The target is the bacterial large ribosomal subunit protein bL17.

Target sequence: MIKNTGHRKLGKTGSHRRAMLNNMATSIILHEQVETTVAKAKEVRRVVDNLVTLAKNGQNLQVKDTLKDKVAYKKLFEVLASRYEKRPGGFTRIYRAGKRPGDNAEVAIIKLVD

Starting binder sequence: EERRRRERLRAAIRFMRRELEEFLSSGGDPEDGRRLFQIFLHYYNSNPEAFDRFAAERDRFLELLRAFARQ

Every structure and every effect on binding described here is a computed prediction, not a measurement.

## Mutant 1

Is changing the binder's alanine 12 to asparagine, methionine 16 to tyrosine and histidine 42 to phenylalanine likely to make it stickier toward the target?

Prediction: Yes, likely much stickier, and this becomes the running best. On the first helix, Ala12 only grazes the target, whereas Asn12 hydrogen-bonds to its Glu32 and Lys75. Met16 makes no lasting contact, but Tyr16 rests against the target's Leu30 and Lys75 and hydrogen-bonds to the Leu30 backbone. On the second helix, Phe42 keeps contact with the target's His31 and adds Gln33. All three plausibly help, though their shares cannot be separated.

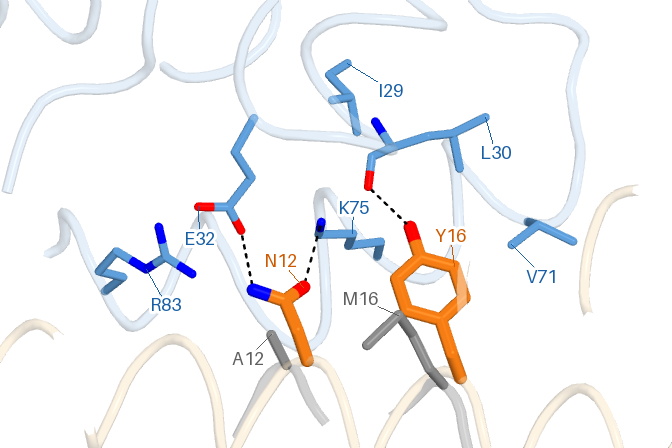
Methionine 16 to tyrosine and alanine 12 to asparagine, with old side chains gray, new ones orange and target residues, including Leu30, Glu32 and Lys75, blue. Throughout, dashed lines are the polar contacts of just the one model drawn; some don't hold up in repeat predictions, and the text doesn't count them.

## Mutant 2

Is binding gained or reduced with glutamate 1 to serine, arginine 8 to asparagine and phenylalanine 68 to methionine?

Prediction: Gained, making this the running best. Arg8 forms salt bridges with the target's Glu32 and Asp114 but lies near its positive Arg83. Neutral Asn8 hydrogen-bonds to Arg83 and Asp114 instead. Ser1 removes a negative charge near Asp114, while position 68 stays out of contact. Relief of like-charge repulsion may explain the gain.

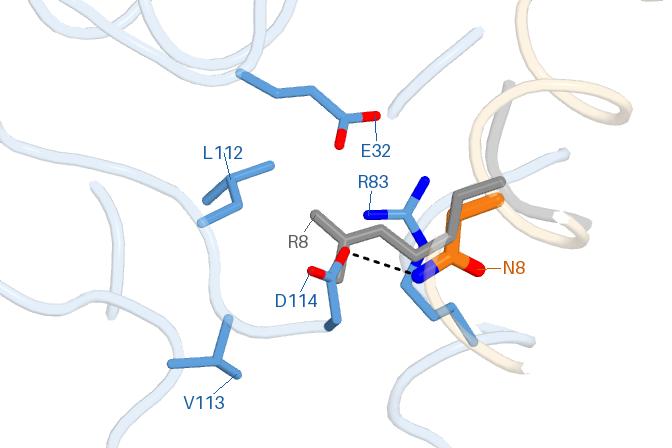
Arginine 8 to asparagine, with the target's Glu32, Arg83 and Asp114.

## Mutant 3

Sort arginine 5 to histidine with tyrosine 16 to aspartate into one of three bins: stronger binder, weaker binder or no change.

Prediction: A much weaker binder, with no reliable placement on the target. In the running best, Arg5 leans on the target's Asp114, and Tyr16 both packs and hydrogen-bonds at Leu30 and Lys75. Short, charged aspartate probably cannot replace that ring, though His5 may also cost something.

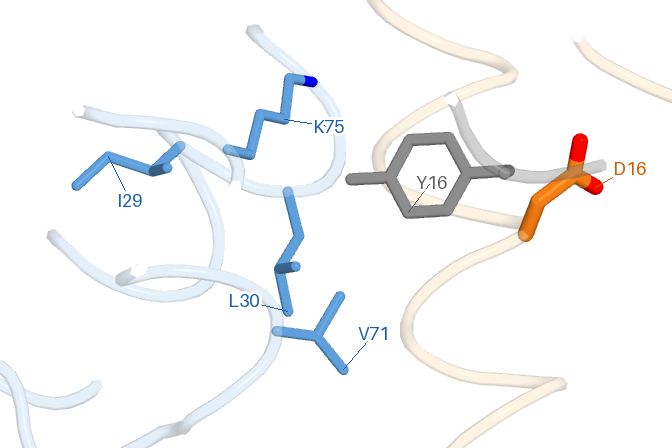
Tyrosine 16 to aspartate, laid onto the earlier pose, with the target's Leu30 and Lys75.

## Mutant 4

What is the expected affinity change for arginine 4 to glutamine with phenylalanine 42 to arginine?

Prediction: A decrease. Gln4 only brushes the target's Asp114, where Arg4 packs, and Arg42 keeps His31 but loses Gln33. The binder's Asn12 also trades its hydrogen bond with the target's Lys75 for one with Arg83, and Asn8 loses its bond to Arg83. Looser packing may be unsettling these polar contacts.

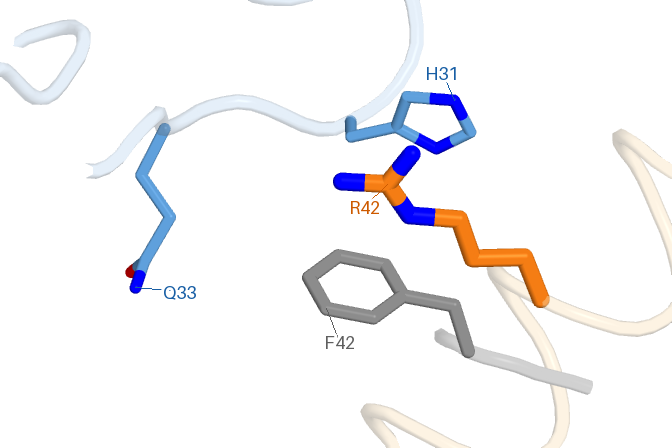
Phenylalanine 42 to arginine, with the target's His31 and Gln33.

## Mutant 5

Does the binder gain or lose affinity with arginine 5 to lysine, tyrosine 16 to aspartate and glutamate 19 to lysine?

Prediction: It loses a great deal, and no dependable complex emerges. The Tyr16 ring is gone again, and Lys19 puts a positive charge where Glu19 pairs with the target's Lys74. Either could outweigh the conservative substitution at position 5.

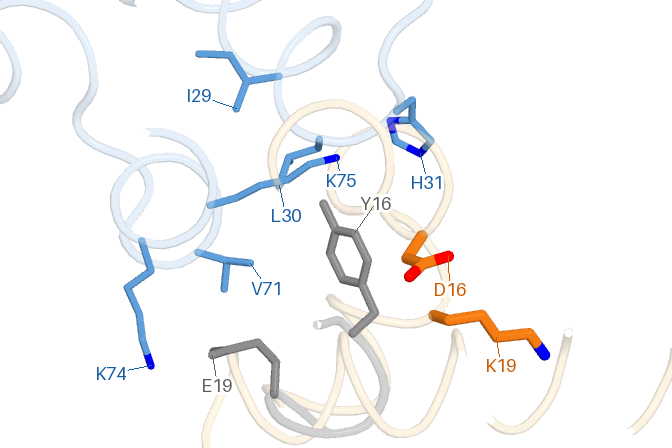
Tyrosine 16 to aspartate and glutamate 19 to lysine, laid onto the earlier pose, with the target's Leu30, Lys74 and Lys75.

## Mutant 6

Is binding enhanced by arginine 4 to isoleucine with asparagine 12 to glutamine?

Prediction: No, diminished. Gln12 preserves the hydrogen bonds to the target's Glu32 and Lys75, but Ile4 hardly reaches Asp114, and the binder's Asn8 loses its bond to the target's Arg83. As in mutant 4, replacing Arg4 may be part of the cost.

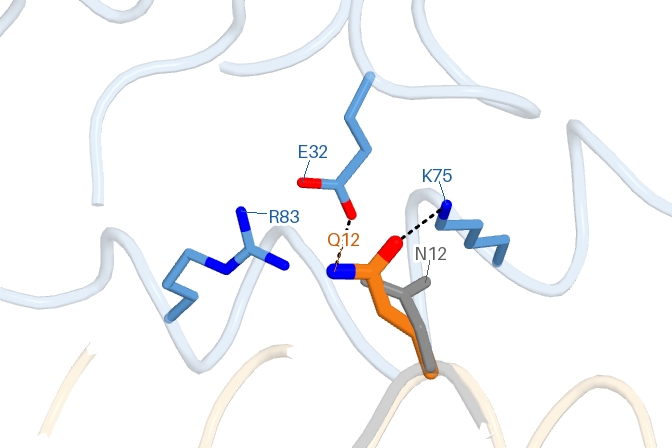
Asparagine 12 to glutamine, with the target's Glu32, Lys75 and Arg83.

## Mutant 7

Are arginine 4 to tyrosine, asparagine 8 to tyrosine and phenylalanine 15 to glutamine likely to make the binder stickier?

Prediction: No, likely far less sticky, with its position left uncertain. Phe15 lies against the target's Val71, Lys74, Lys75 and Val79, where valines and lysine stems offer a greasy surface poorly suited to glutamine. The new tyrosines may also disrupt contacts with the target's Arg83 and Asp114.

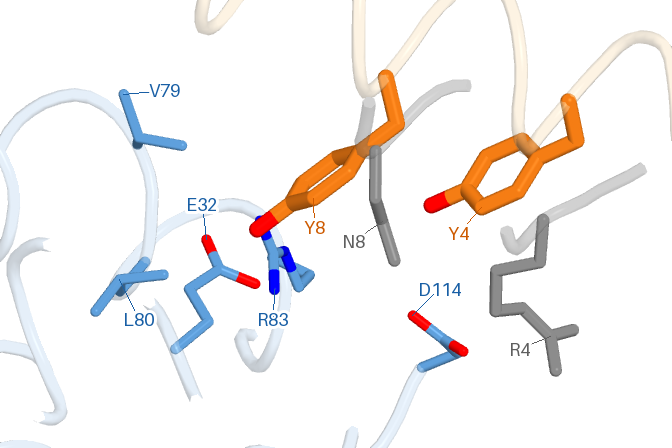
Asparagine 8 to tyrosine and arginine 4 to tyrosine, laid onto the earlier pose, with the target's Arg83 and Asp114.

## Mutant 8

Is binding gained or reduced with phenylalanine 15 to tyrosine, arginine 18 to glutamate and arginine 35 to asparagine?

Prediction: Neither; it is about unchanged, so the running best stands. Tyr15 retains the ring's packing and adds hydrogen bonds to the target's backbone at Val71 and Lys75. The salt bridges from Arg18 to the target's Glu78 and from Arg35 to its Asp69 disappear. Either they matter little or the new bonds compensate.

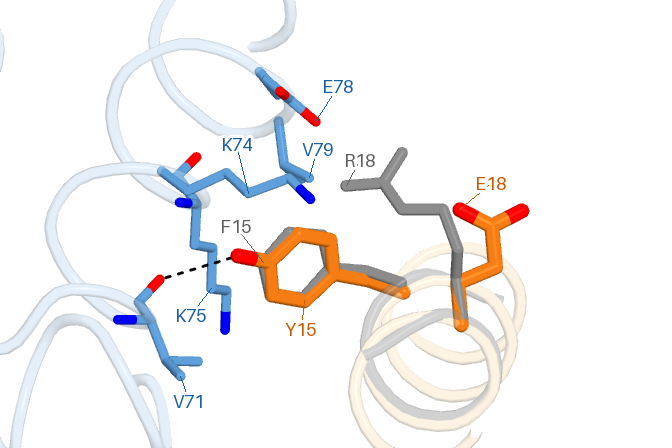
Phenylalanine 15 to tyrosine and arginine 18 to glutamate, with the target's Val71, Lys75 and Glu78.

## Mutant 9

Where do phenylalanine 15 to alanine, arginine 35 to histidine and isoleucine 39 to leucine belong: stronger binder, weaker binder or no change?

Prediction: A much weaker binder, without a trustworthy pose. Alanine is too small to cover the surface under Phe15, which seems the likeliest cause, since mutant 8 tolerates losing Arg35. Leu39 could also disturb the fit of Ile39 against the target's Leu30 and His31.

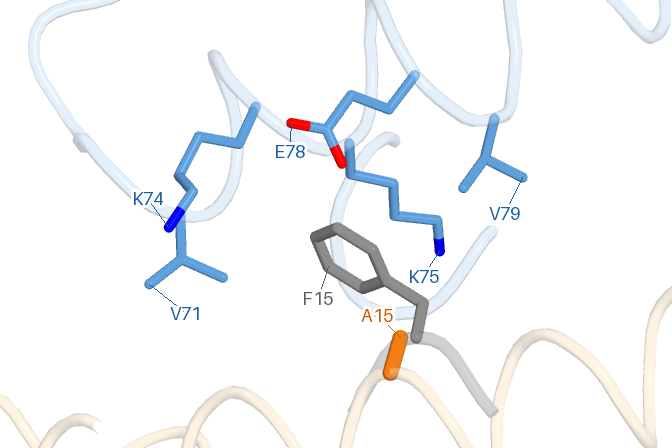
Phenylalanine 15 to alanine, laid onto the earlier pose, with the target's Val71, Lys74, Lys75 and Val79.

## Mutant 10

What affinity change is expected from asparagine 8 to histidine with phenylalanine 15 to asparagine?

Prediction: A large decrease, with no convincing docked arrangement. His8 may upset the hydrogen bonds to the target's Arg83 and Asp114. More tellingly, every mutant lacking a ring at position 15 fares badly, suggesting a need for broad aromatic packing there.

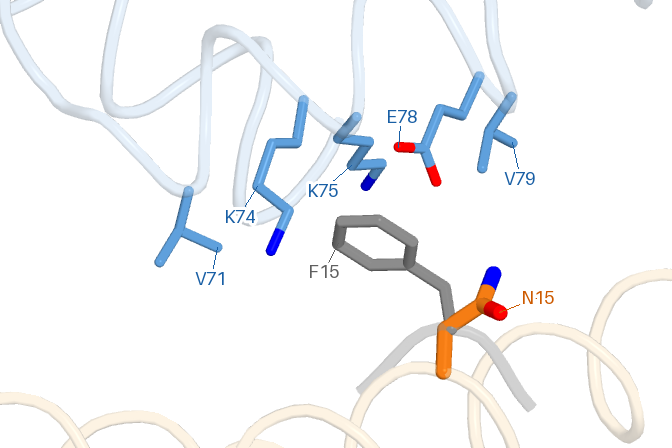
Phenylalanine 15 to asparagine, laid onto the earlier pose, with the target's Val71, Lys74, Lys75 and Val79.

## Mutant 11

Is affinity gained or lost with arginine 4 to tryptophan, glutamate 19 to aspartate and isoleucine 39 to histidine?

Prediction: Much is lost, and the binder cannot be placed with confidence. Trp4 brings bulk beside the target's Asp114, shorter Asp19 may miss its Lys74, and His39 puts a polar ring where isoleucine meets Leu30 and His31. Any of these could be responsible.

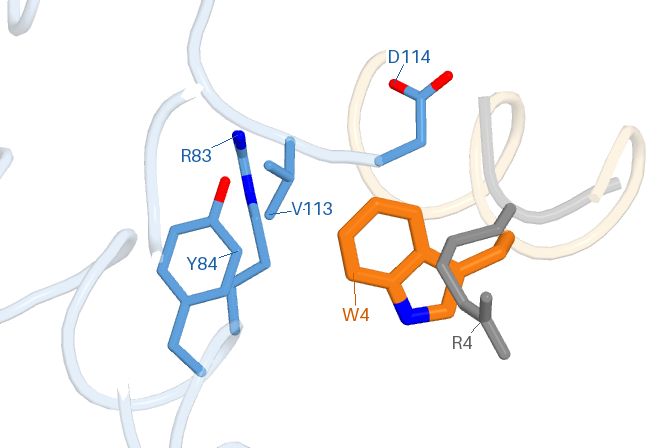
Arginine 4 to tryptophan, with the target's Arg83 and Asp114.

## Mutant 12

Do asparagine 12 to aspartate, serine 26 to glutamate and tyrosine 43 to leucine enhance binding?

Prediction: No, it is diminished. Asp12 forms a salt bridge with the target's Lys75 but sits near its negative Glu32, so a neutral amide probably fits better between them. The binder's Asn8 also loses its hydrogen bonds. Tyr43 hydrogen-bonds to the target's Lys75 and the backbone of Leu30 and His31, whereas Leu43 holds no contact here. Position 26 stays off the interface.

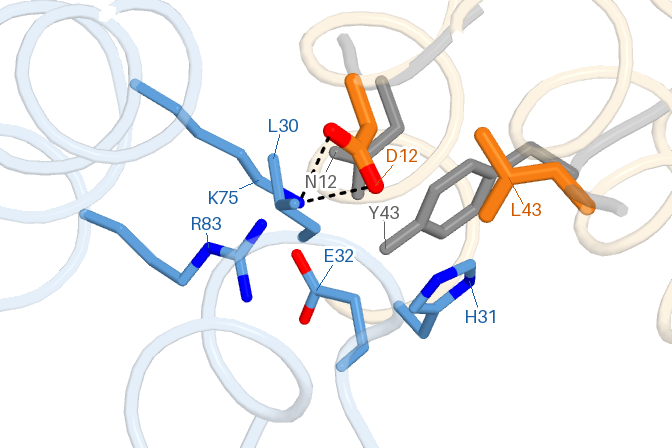
Asparagine 12 to aspartate and tyrosine 43 to leucine, with the target's Leu30, His31, Glu32 and Lys75.

## Mutant 13

Is asparagine 8 to isoleucine with arginine 35 to glutamate likely to make the binder stickier?

Prediction: No, likely less sticky. Ile8 touches the target's Arg83 and Asp114 but cannot hydrogen-bond through its side chain. Glu35 gives up the salt bridge to the target's Asp69, and the binder's Phe42 slips off His31 and Gln33. Both the lost polarity and the charge reversal may contribute.

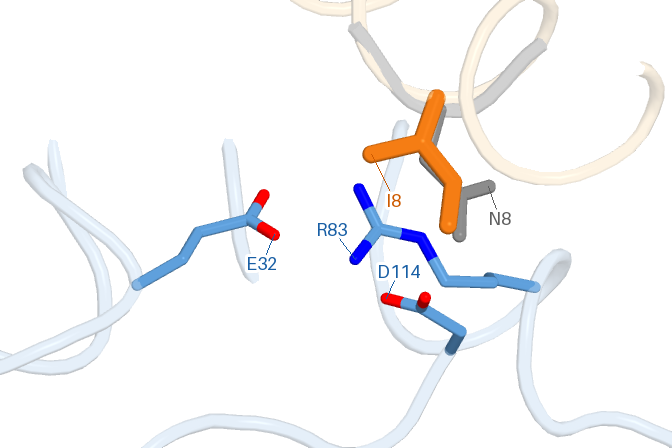
Asparagine 8 to isoleucine, with the target's Glu32, Arg83 and Asp114.

## Mutant 14

Is binding gained or reduced with tyrosine 16 to arginine and phenylalanine 42 to valine?

Prediction: Greatly reduced, leaving no credible pose. Arg16 would replace a well-packed ring with a positive charge beside the target's Lys75, and Val42 is probably too short to span its His31 and Gln33.

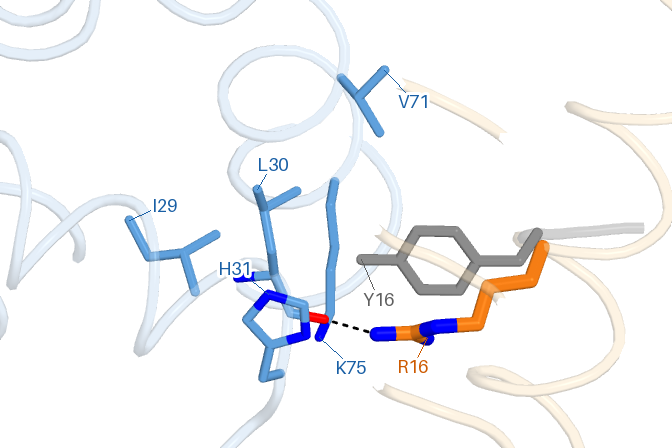
Tyrosine 16 to arginine, with the target's Leu30, Val71 and Lys75.

## Mutant 15

Do arginine 35 to tyrosine, tyrosine 43 to leucine and arginine 70 to alanine give a stronger binder, a weaker binder or no change?

Prediction: A weaker binder. Tyr35 replaces the salt bridge to the target's Asp69 with a hydrogen bond and also packs against Leu30. Leu43 again holds no contact, and position 70 has none before or after. The new contacts may not make up for the lost ones.

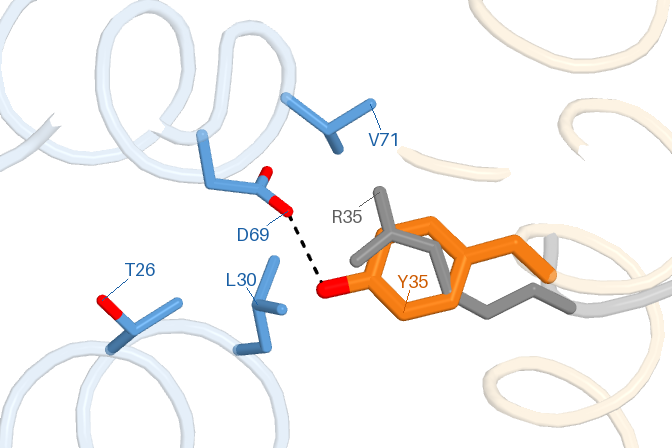
Arginine 35 to tyrosine, with the target's Leu30 and Asp69.

## Mutant 16

What is the expected affinity change for phenylalanine 23 to leucine with tyrosine 43 to leucine?

Prediction: An increase, and this becomes the running best. Leu43 gives up the tyrosine's hydrogen bonds but this time settles against the target's His31 and Glu32. The binder's Asn8 loses its bond to the target's Asp114, and position 23 makes no contact either way. The contacts do not readily explain the gain; given mutants 12 and 15, the effect of Leu43 seems to depend on the accompanying substitutions.

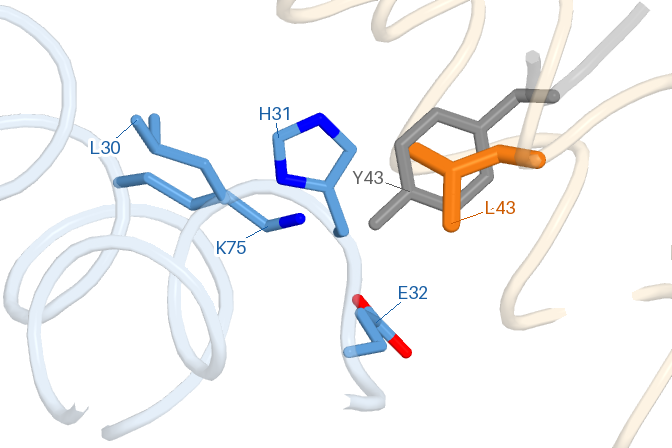
Tyrosine 43 to leucine, with the target's Leu30, His31, Glu32 and Lys75.

## Mutant 17

Does the binder gain or lose affinity with arginine 35 to lysine, asparagine 47 to aspartate and aspartate 59 to glutamate?

Prediction: Neither; affinity is about unchanged, and the running best stands. Lys35 does not keep the salt bridge to the target's Asp69, while positions 47 and 59 stay out of contact. As in mutant 8, that bridge appears dispensable.

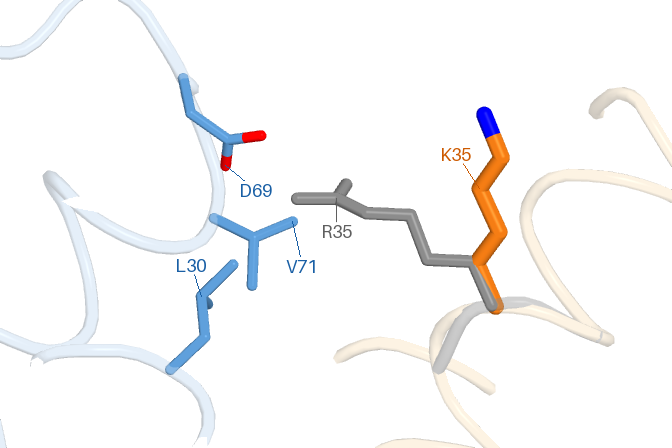
Arginine 35 to lysine, with the target's Leu30, Asp69 and Val71.

## The resulting design

Mutant 16, which carries forward the substitutions of mutants 1 and 2, is the overall best and is predicted to bind far better than the starting design.

Final sequence: SERRRRENLRANIRFYRRELEELLSSGGDPEDGRRLFQIFLFLYNSNPEAFDRFAAERDRFLELLRAMARQ

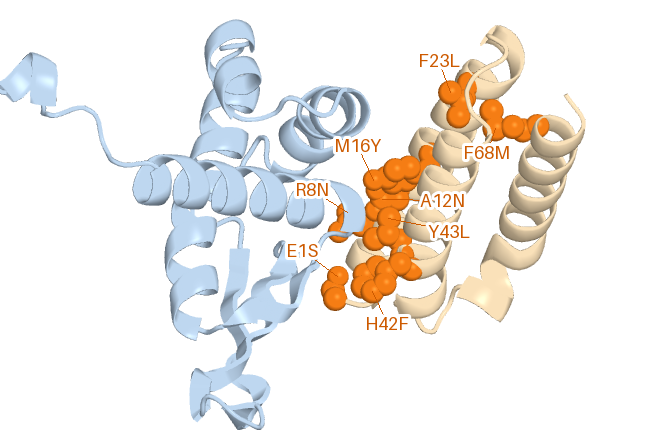
The final complex, with the target pale blue, the binder pale orange and side chains that differ from the start as orange spheres.

## What the target wants

Although no substitution is tested alone, the predictions favor aromatic rings on the binder's first helix: phenylalanine or tyrosine at 15, against the target's Val71, Lys74, Lys75 and Val79, and tyrosine at 16, against its Leu30 and Lys75. They also favor neutral hydrogen-bonding asparagine at 8, beside the target's Arg83, and at 12, between its Glu32 and Lys75.

On the second helix, the favored design lays nonpolar Leu36, Ile39, Phe42 and Leu43 against the target's Val71 and its stretch from Leu30 to Gln33, though Leu43 accompanies a gain only alongside Leu23. The binder's Arg4, next to the target's Asp114, and Glu19, paired with its Lys74, seem worth keeping, while the salt bridges from Arg18 and Arg35 look more negotiable.

Above all, the predictions argue against losing the ring at 15 or 16. They also disfavor a negative charge at 12, a greasy or bulky ring-bearing side chain at 8, and a small or charged one at 42.